# Antibody swaps against a Nif11 domain-containing protein

Target, the Nif11 domain-containing protein of Synechococcus elongatus: MSQEQECRFVERVLNARLRQVGQQISAAEVESLLALSEIQRLIQMGYQFCDRLQQFASSQQRPPLDCLGEVALSCGMPADLGIAAYETLTAPRPHSIP

Starting antibody Fv, with heavy (HC) and light (LC) chains each numbered sequentially: VH: QVQLVQSGAEVKKPGASVKVSCKGSGYTFTSSNMHWVRQAPGQRLEWIGEIFPFRLITYYNQKFKGRVTLTVDISASTAYMELSSLRSEDTAVYYCAREELGFGGNYYLDVWGQGTLVTVSS VL: DVVMTQSPLSLPVTPGEPASISCRSSQSVVNLLGNDLLNWYLQKPGQSPQLLIYGASNRASGVPDRFSGSGSGTDFTLKISRVEAEDVGVYYCMQSKHLPRTFGQGTKVEIK

Predicted structure:
């Protein structure tokens, strides 16, 4: 999975929250934070959301984007965070053991 | 349905090493962090560290840095904790615990192994 | 390390009576999403810990509604509305925001 995609996800999530206090973070700054446990947990949550979305959408025989609101609600996740995860982290998962 | 099964009790001498295994079943092993927590007799729970199997990222309690190594064997859905240079104060029950995502991005240890007693005696 | 302080450390109760356990962290445990990363565990005699409450106030699956959690930031409370014999054991709060993750001292709840 691309580190670049993960940085874009984190950048979107952090900036959505930082803007509320008049701040923002660059992609380069996000890259320097990737070793932090809180950032890795955020990335992990994004991947888990995408997996749940794919499973739910397949079970409903619907496009994943149409199911996004329902899955975000069921996970207790803000919709903007779910959209960010879907748009940045939907690259194919490895089919083999990492 | 989700289970964590740990290796059996160990008796070690000071200076030796121990490697405790924790096999997960009933979930996607790479999707969750694995934590290690110990409890010495009569003492509180003490966090040792965590590993995210998908990215092989580890975080350690600095109290154990240099002596503890967390690893995984993804094909066997098994996590390992190795503690070296054992001392008598390392005598404890060692637990593995799965971290899961809850509502709103909460993180919690929802499934625990049965515990592995490690006794270090001279 | 973030210090988690529980009170009381020993709590003898009569069955059917309420119980209340306090947990205070030395630093805020609120994460970047606004969640209190404060969890409560019960360790029954001879057993592994089991999750009761996550995110300060959410009951884990299968946990009876007599258990409730409240609080935010640094001050948290676990309440048992009517203690039953099966509720005996040691209750721990745990913060999961800061490294290292840390537990409180434990509160031993026992029938008197």
């Amino acid at each position: 999975m691309s580190q670049e995609q993960e940085c874009r996800f984190v950048e979107r999530v952090l900036n959505a929250r930082l803007r509320q206090v008049g701040q923002q973070i660059s992609a380069a700054e996000v890259e320097s934070l990737l070793a932090l446990s809180e950032i890795q947990r955020l990335i992990q949550m994004g991947y888990q959301f995408c997996d749940r979305l794919q499973q739910f959408a397949s079970s409903q025989q619907r496009p994943p984007l149409d199911c996004l609101g329902e899955v975000a609600l069921s996970c207790g996740m803000p919709a903007d965070l779910g959209i960010a995860a879907y748009e940045t982290l939907t690259a194919p998962r490895p089919h083999s053991i990492p | 349905q989700v289970q964590l099964v740990q290796s059996g009790a160990e008796v070690k001498k000071p200076g030796a090493s121990v490697k405790v295994s924790c096999k997960g079943s009933g979930y996607t092993f790479t999707s969750s962090n694995m934590h290690w927590v110990r409890q010495a007799p009569g003492q509180r729970l003490e966090w040792i560290g965590e590993i995210f199997p998908f990215r092989l990222i580890t975080y350690y309690n600095q109290k154990f840095k240099g002596r503890v190594t967390l690893t995984v064997d993804i094909s066997a859905s098994t996590a390992y904790m190795e503690l070296s240079s054992l001392r008598s104060e390392d005598t404890a029950v060692y637990y593995c615990a799965r971290e899961e995502l809850g509502f709103g991005g909460n993180y919690y240890l929802d499934v625990w192994g049965q515990g592995t007693l490690v006794t270090v005696s001279s | 390390d973030v210090v988690m302080t529980q009170s009381p450390l020993s709590l003898p109760v009569t069955p059917g009576e309420p119980a209340s356990i306090s947990c205070r962290s030395s630093q805020s445990v609120v994460n970047l999403l606004g969640n209190d990363l404060l969890n409560w565990y019960l360790q029954k005699p001879g057993q592994s810990p089991q999750l009761l409450i996550y995110g300060a106030s959410n009951r884990a699956s299968g946990v009876p509604d007599r258990f409730s959690g409240s609080g935010s930031g640094t001050d948290f409370t676990l309440k048992i509305s009517r203690v039953e014999a099966e509720d005996v054991g040691v209750y721990y709060c745990m913060q999961s925001k800061h490294l290292p993750r840390t537990f409180g001292q434990g509160t031993k709840v026992e029938i008197k």

Every structure and outcome here came from computational prediction rather than an assay.

## 1. HC E99W and LC S96Q

This mutant was predicted to bind less strongly than the start, which remained the running best. HC Glu99 had formed a salt bridge with target Arg41, whereas tryptophan lay against target Gln44 and Met45. LC Gln96 kept only its backbone hydrogen bond to that arginine. The new packing apparently could not repay the lost polar contacts.

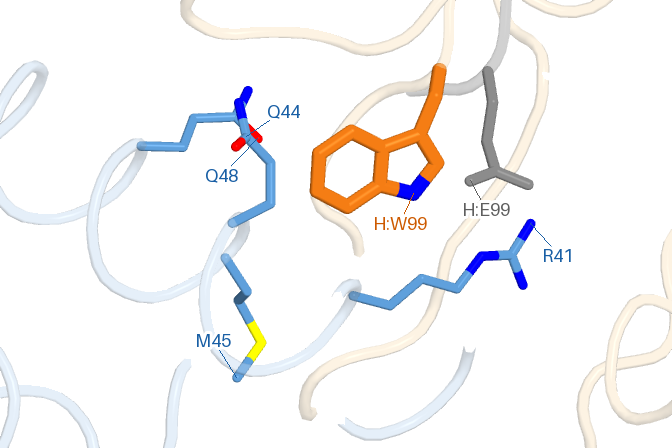
HC E99W (old side chain gray, new orange) with target Arg41, Gln44 and Met45 (blue). These views use one predicted model apiece and draw its polar contacts as dashes; the discussion ignores those that don't recur across predictions.

## 2. HC F103G and HC G105Y

The sequence containing these swaps was modelled as binding more loosely. Glycine gave up HC Phe103's packing against target Cys75 and Gly76. HC Tyr105 reached target Leu42 and Met45, but LC Leu33 lost that methionine. A ring at one loop position seemed a poor substitute for a ring at the other.

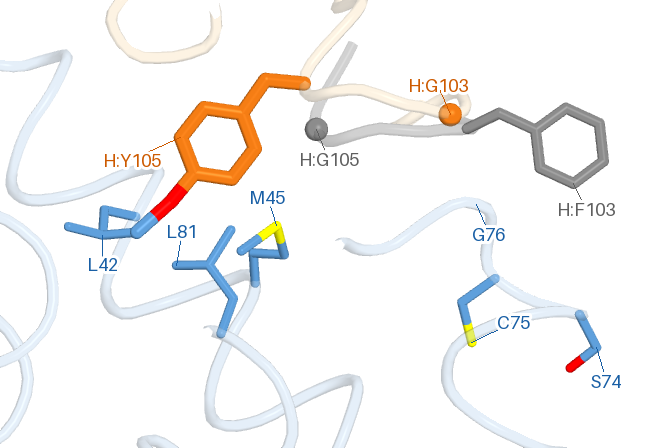
HC G105Y and HC F103G with target Leu42, Met45, Cys75 and Gly76.

## 3. HC N33S and LC L32I

Versus the running best, this pair was predicted to bind about equally well, and it was not kept. HC Ser33 lost asparagine's hydrogen bond to target Gln44, suggesting that bond was dispensable here. LC Ile32, an isomer of leucine, preserved the contacts with target Leu14 and Glu38.

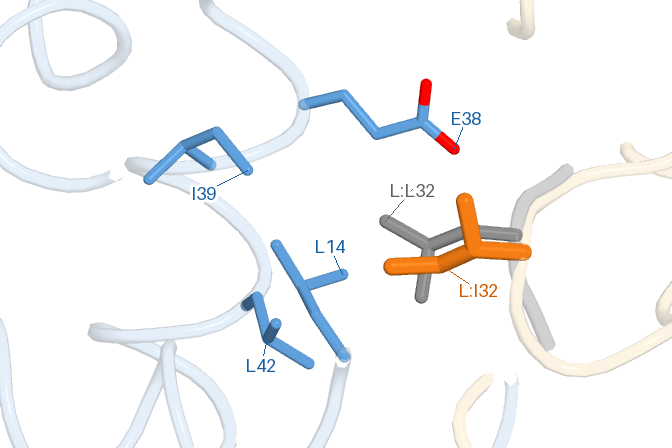
LC L32I with target Leu14 and Glu38.

## 4. HC N33T and HC E50K

These swaps seemed to hurt predicted binding badly. HC Asn33 had hydrogen-bonded to target Gln44, while HC Glu50 had no consistent partner. The mutant could not be placed reliably, so repulsion between the new lysine and target Arg41 was only a possible cause.

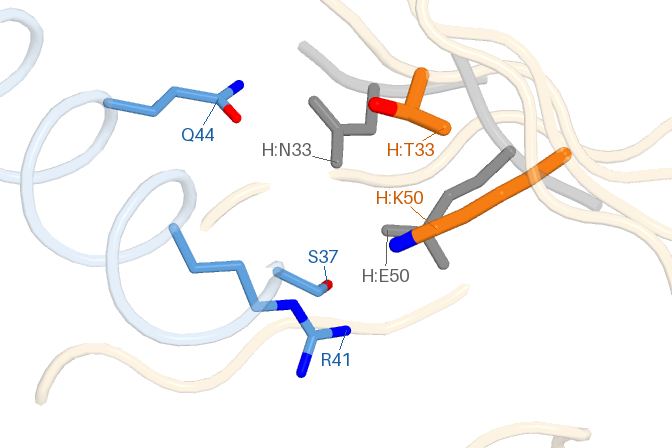
HC N33T and HC E50K with target Ser37, Arg41 and Gln44.

## 5. HC E99N and LC S96W

With these swaps, the binder was expected to engage the target far less readily. HC Asn99 offered target Arg41 a hydrogen bond in place of a salt bridge, and LC Trp96 lost serine's bonds to it. The binder shifted, and HC Tyr107 lost its bond to that arginine's backbone. Stripping partners from the arginine again looked costly.

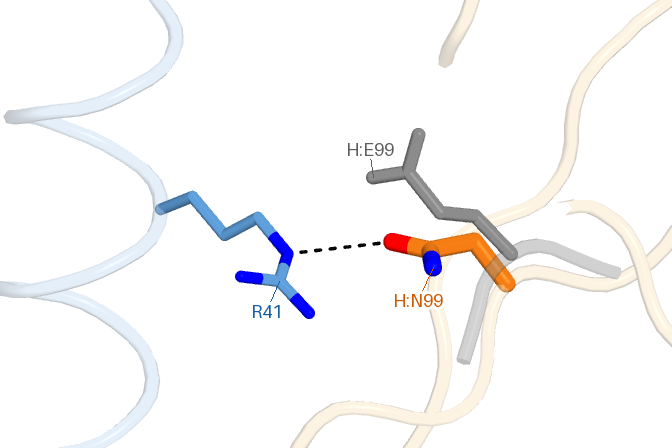
HC E99N with target Arg41, the old binder laid onto the new pose.

## 6. HC N33I and HC E50V

This mutant probably bound less strongly, according to the prediction. HC Ile33 touched target Gln44 but could not hydrogen-bond through its side chain. HC Val50, like the glutamate before it, found no stable partner. HC Tyr107 also lost its bond to the target Arg41 backbone, which may have contributed.

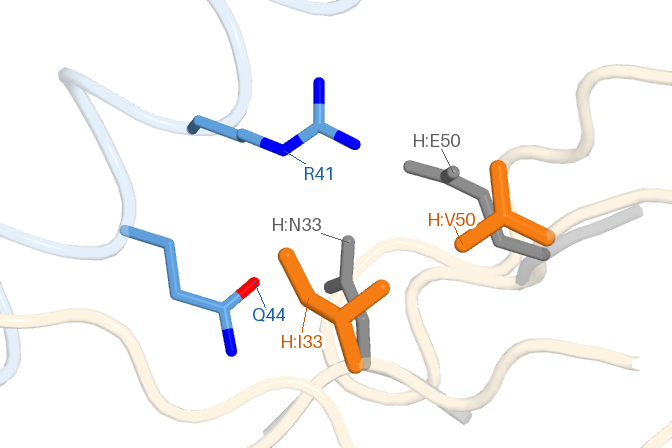
HC N33I and HC E50V with target Arg41 and Gln44.

## 7. HC L101V, HC Y107H and LC R101Q

This sequence bound with roughly unchanged computed tightness and was set aside. The shorter HC Val101 lost packing against target Met45 and Gln48, and HC His107 touched target Arg41 without tyrosine's hydrogen bond. LC Gln101 dropped a bond to target Ser37 but removed a positive charge beside the arginine. In the shifted pose, HC Glu50 formed a salt bridge with that arginine, so gains and losses perhaps cancelled.

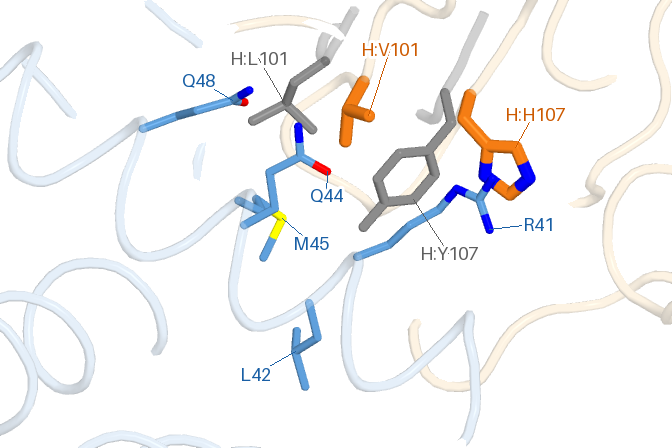
HC L101V and HC Y107H with target Arg41, Met45 and Gln48.

## 8. HC E50V, HC F52Y and HC Y107W

Versus the running best, this trio was predicted to bind better, and all three swaps were carried forward. HC Phe52 had only grazed the target, whereas tyrosine hydrogen-bonded to the target Ser37 backbone and packed against target Gln40 and Arg41. As the pose shifted, HC Trp107 traded a hydrogen bond for broad contact with target Glu38, Arg41, Leu42 and Met45. HC Val50 had no steady partner, making the aromatics the likelier contributors, though neither was tested alone.

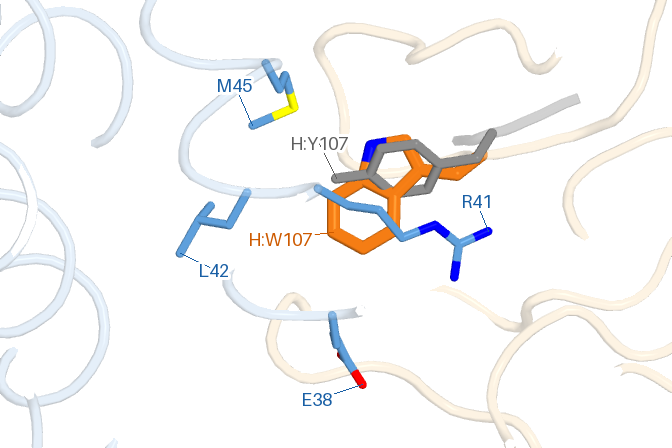
HC Y107W with target Glu38, Arg41, Leu42 and Met45.

## 9. LC N31K and LC K97N

This pair appeared to damage modelled binding severely. LC Lys97 had formed a salt bridge with target Glu38, which LC Asn31 only brushed. Moving the positive charge may have broken that pairing, but no trustworthy pose emerged to show it.

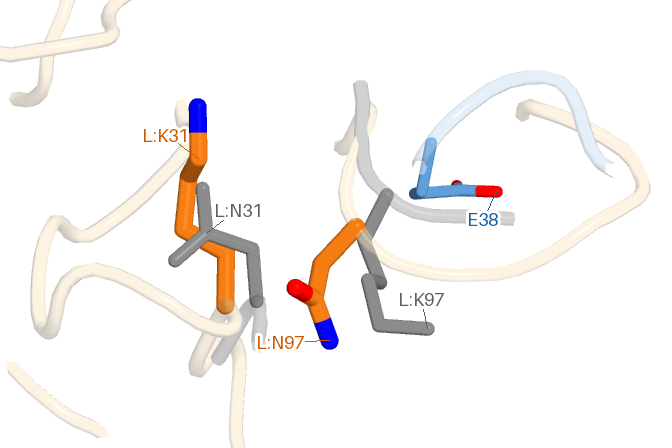
LC K97N and LC N31K with target Glu38.

## 10. HC S32T and LC L32F

So altered, the binder was predicted to bind less readily. HC Thr32 stayed marginal, like the serine. LC Phe32 reached target Leu14 but lost leucine's backbone hydrogen bond to target Glu38, while HC Trp107 and LC Leu33 lost target Leu42. The ring may have crowded its neighbours.

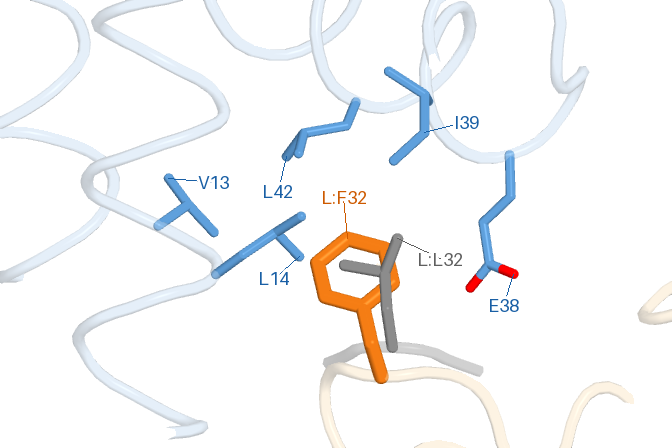
LC L32F with target Leu14, Glu38 and Leu42.

## 11. HC N33T, HC G104L and LC L33M

This mutant was computed to bind far less strongly. Beforehand, HC Asn33 had bonded to target Gln44, HC Gly104 had skimmed target Gly76 and Pro78, and LC Leu33 had rested on target Leu42 and Leu81. Replacing a flexible glycine might have strained the loop, but without a dependable pose, contacts could not explain the drop.

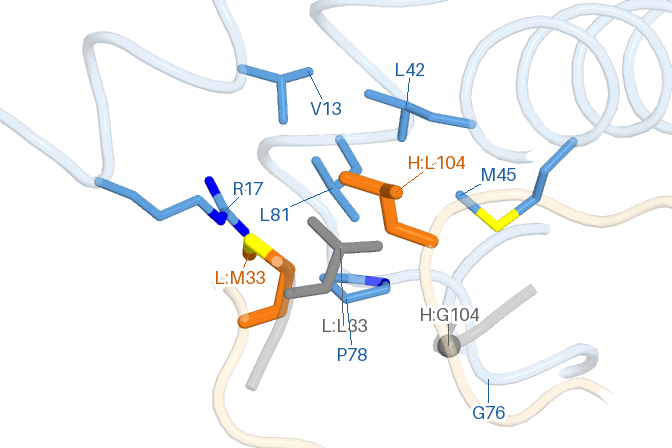
LC L33M and HC G104L laid onto the earlier pose, with target Leu42, Gly76, Pro78 and Leu81.

## 12. LC L32Y and LC R101W

The sequence with these swaps bound more loosely in the prediction. LC Trp101 replaced a like charge near target Arg41 with packing, a plausible gain. However, LC Tyr32 lost the backbone bond to target Glu38 while reaching target Val13 and Leu14. Neighbours again lost target Leu42, suggesting that rings fitted poorly at LC position 32.

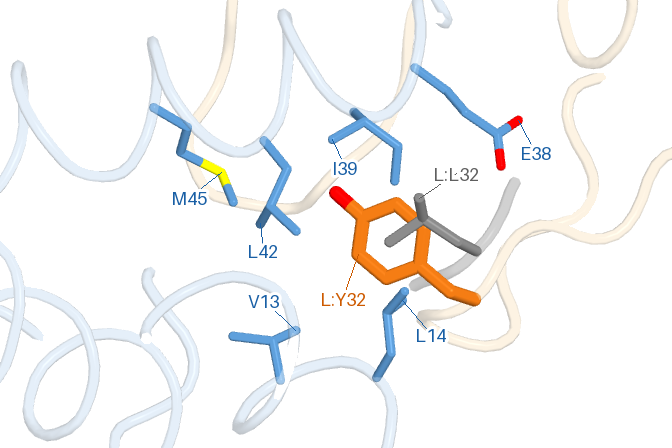
LC L32Y with target Val13, Leu14, Glu38 and Leu42.

## 13. HC F54R, HC E99W and HC G102L

These swaps seemed to weaken predicted binding sharply, leaving no credible pose. They removed HC Phe54's ring from target Tyr47 and HC Glu99's charge from target Arg41, and added bulk where HC Gly102 had skirted target Met45. Any of these could have mattered.

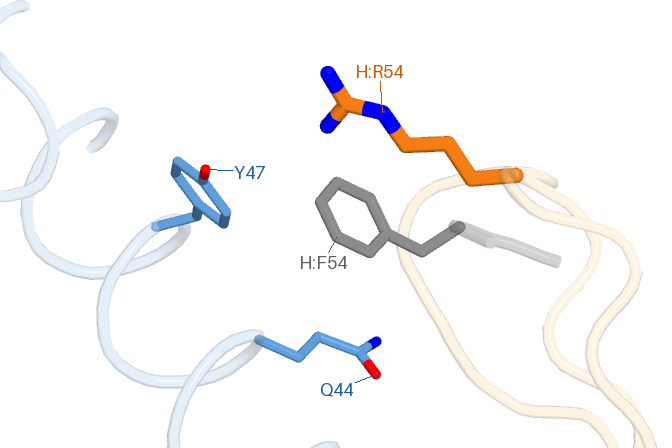
HC F54R laid onto the earlier pose, with target Gln44 and Tyr47.

## 14. HC Y52L and HC R55K

With this pair, the binder was expected to bind more readily, and it became the running best. HC Lys55 kept arginine's salt bridge to target Glu6, adding packing against target Met1 and a hydrogen bond to target Gln40. HC Leu52 surrendered tyrosine's hydrogen bond and packing, but HC His35 gained a bond to target Arg41. The smaller side chains perhaps let their neighbours settle closer.

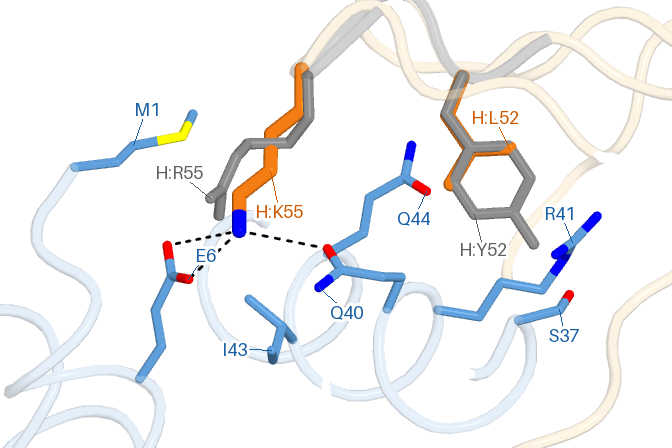
HC R55K and HC Y52L with target Met1, Glu6, Gln40 and Arg41.

## 15. HC F103Y and LC L32K

This mutant was modelled as binding much less strongly, and its placement was uncertain. HC Phe103 had nestled among target Met45, Gln48, Phe49, Arg52, Cys75 and Met77, and LC Leu32 against target Glu38 and Leu42. Burying a hydroxyl or a charge in these partly nonpolar sites may have been costly.

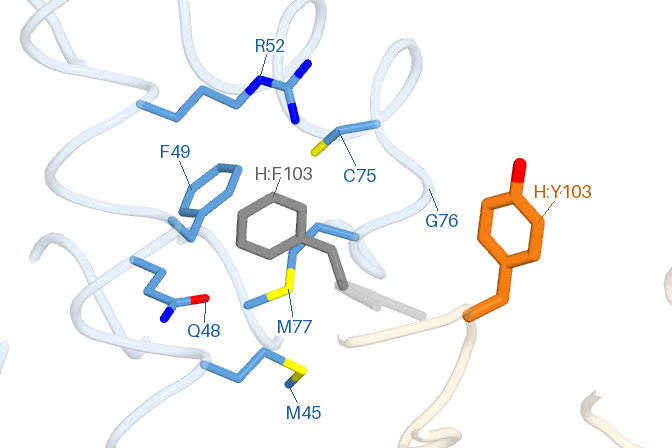
HC F103Y laid onto the earlier pose, with target Met45, Phe49, Cys75 and Met77.

## 16. HC K55R, HC W107F and LC K97R

This mutant was predicted to bind less strongly. HC Arg55 kept only the salt bridge to target Glu6, losing target Met1 and Gln40. HC Phe107 and LC Arg97 both lost packing against target Glu38, although the latter retained its salt bridge. Conserving charge and aromatic character was apparently not enough to conserve fit.

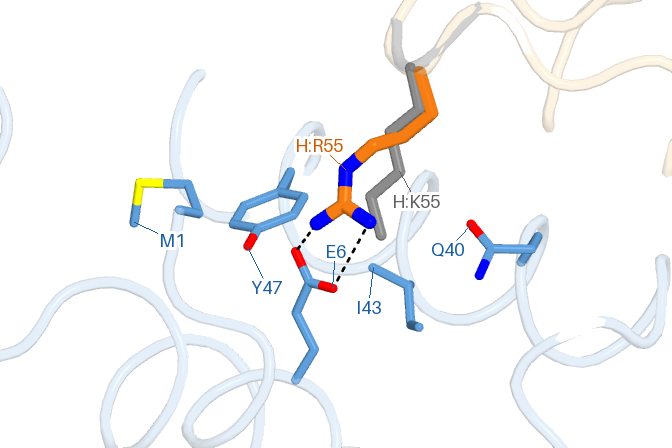
HC K55R with target Met1, Glu6 and Gln40.

## 17. HC V50E and HC G102D

The sequence containing these swaps was computed to bind more tightly, and both were kept. HC Val50 had scarcely reached target Arg41, whereas the restored glutamate formed a salt bridge with it. HC Asp102, like glycine, only grazed target Met45, though HC Leu101 and LC Leu33 regained packing there as HC Phe103 lost it. The salt bridge was a plausible cause, but the swaps were not separated.

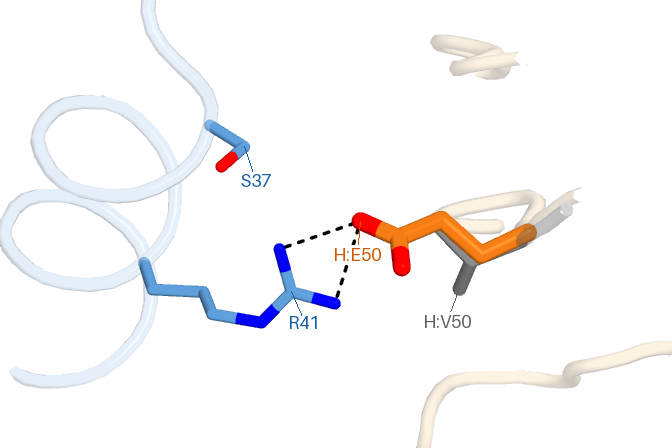
HC V50E with target Ser37 and Arg41.

## The resulting design

Mutant 17 was the overall best, with far better predicted binding than the start. It differed by HC F52L, R55K, G102D and Y107W, and its light chain was unchanged.

Its sequence: VH: QVQLVQSGAEVKKPGASVKVSCKGSGYTFTSSNMHWVRQAPGQRLEWIGEILPFKLITYYNQKFKGRVTLTVDISASTAYMELSSLRSEDTAVYYCAREELDFGGNWYLDVWGQGTLVTVSS VL: DVVMTQSPLSLPVTPGEPASISCRSSQSVVNLLGNDLLNWYLQKPGQSPQLLIYGASNRASGVPDRFSGSGSGTDFTLKISRVEAEDVGVYYCMQSKHLPRTFGQGTKVEIK

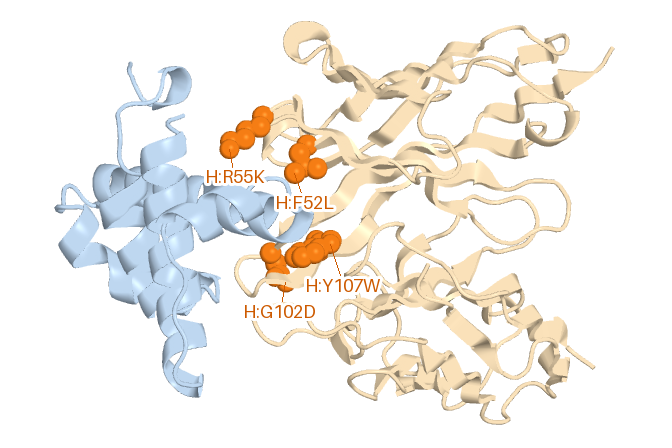
The whole final complex, with the target pale blue, the binder pale orange and side chains differing from the start as orange spheres.

## What this target wanted

The predictions favored surrounding target Arg41 with acids, HC Glu50 and HC Glu99, and with packing from HC Leu101 and a large ring, HC Trp107. They favored lysines opposite the target's acids: HC Lys55 for target Glu6 and LC Lys97 for target Glu38.

Nonpolar side chains carried much of the rest, with HC Phe103 near target Phe49 and Met77, HC Phe54 on target Tyr47, and LC Leu33 on target Met45 and Leu81. LC position 32 suited leucine or isoleucine, which preserved its backbone bond to target Glu38. HC Tyr59, never varied, hydrogen-bonded to the target backbone at Ala35 and Ser37.

The predictions disfavored mutants that replaced HC Glu99 or HC Phe103, put lysine at HC position 50 or threonine at HC position 33, or placed a ring or lysine at LC position 32. Because every mutant combined swaps, each of these single-position preferences remained an inference.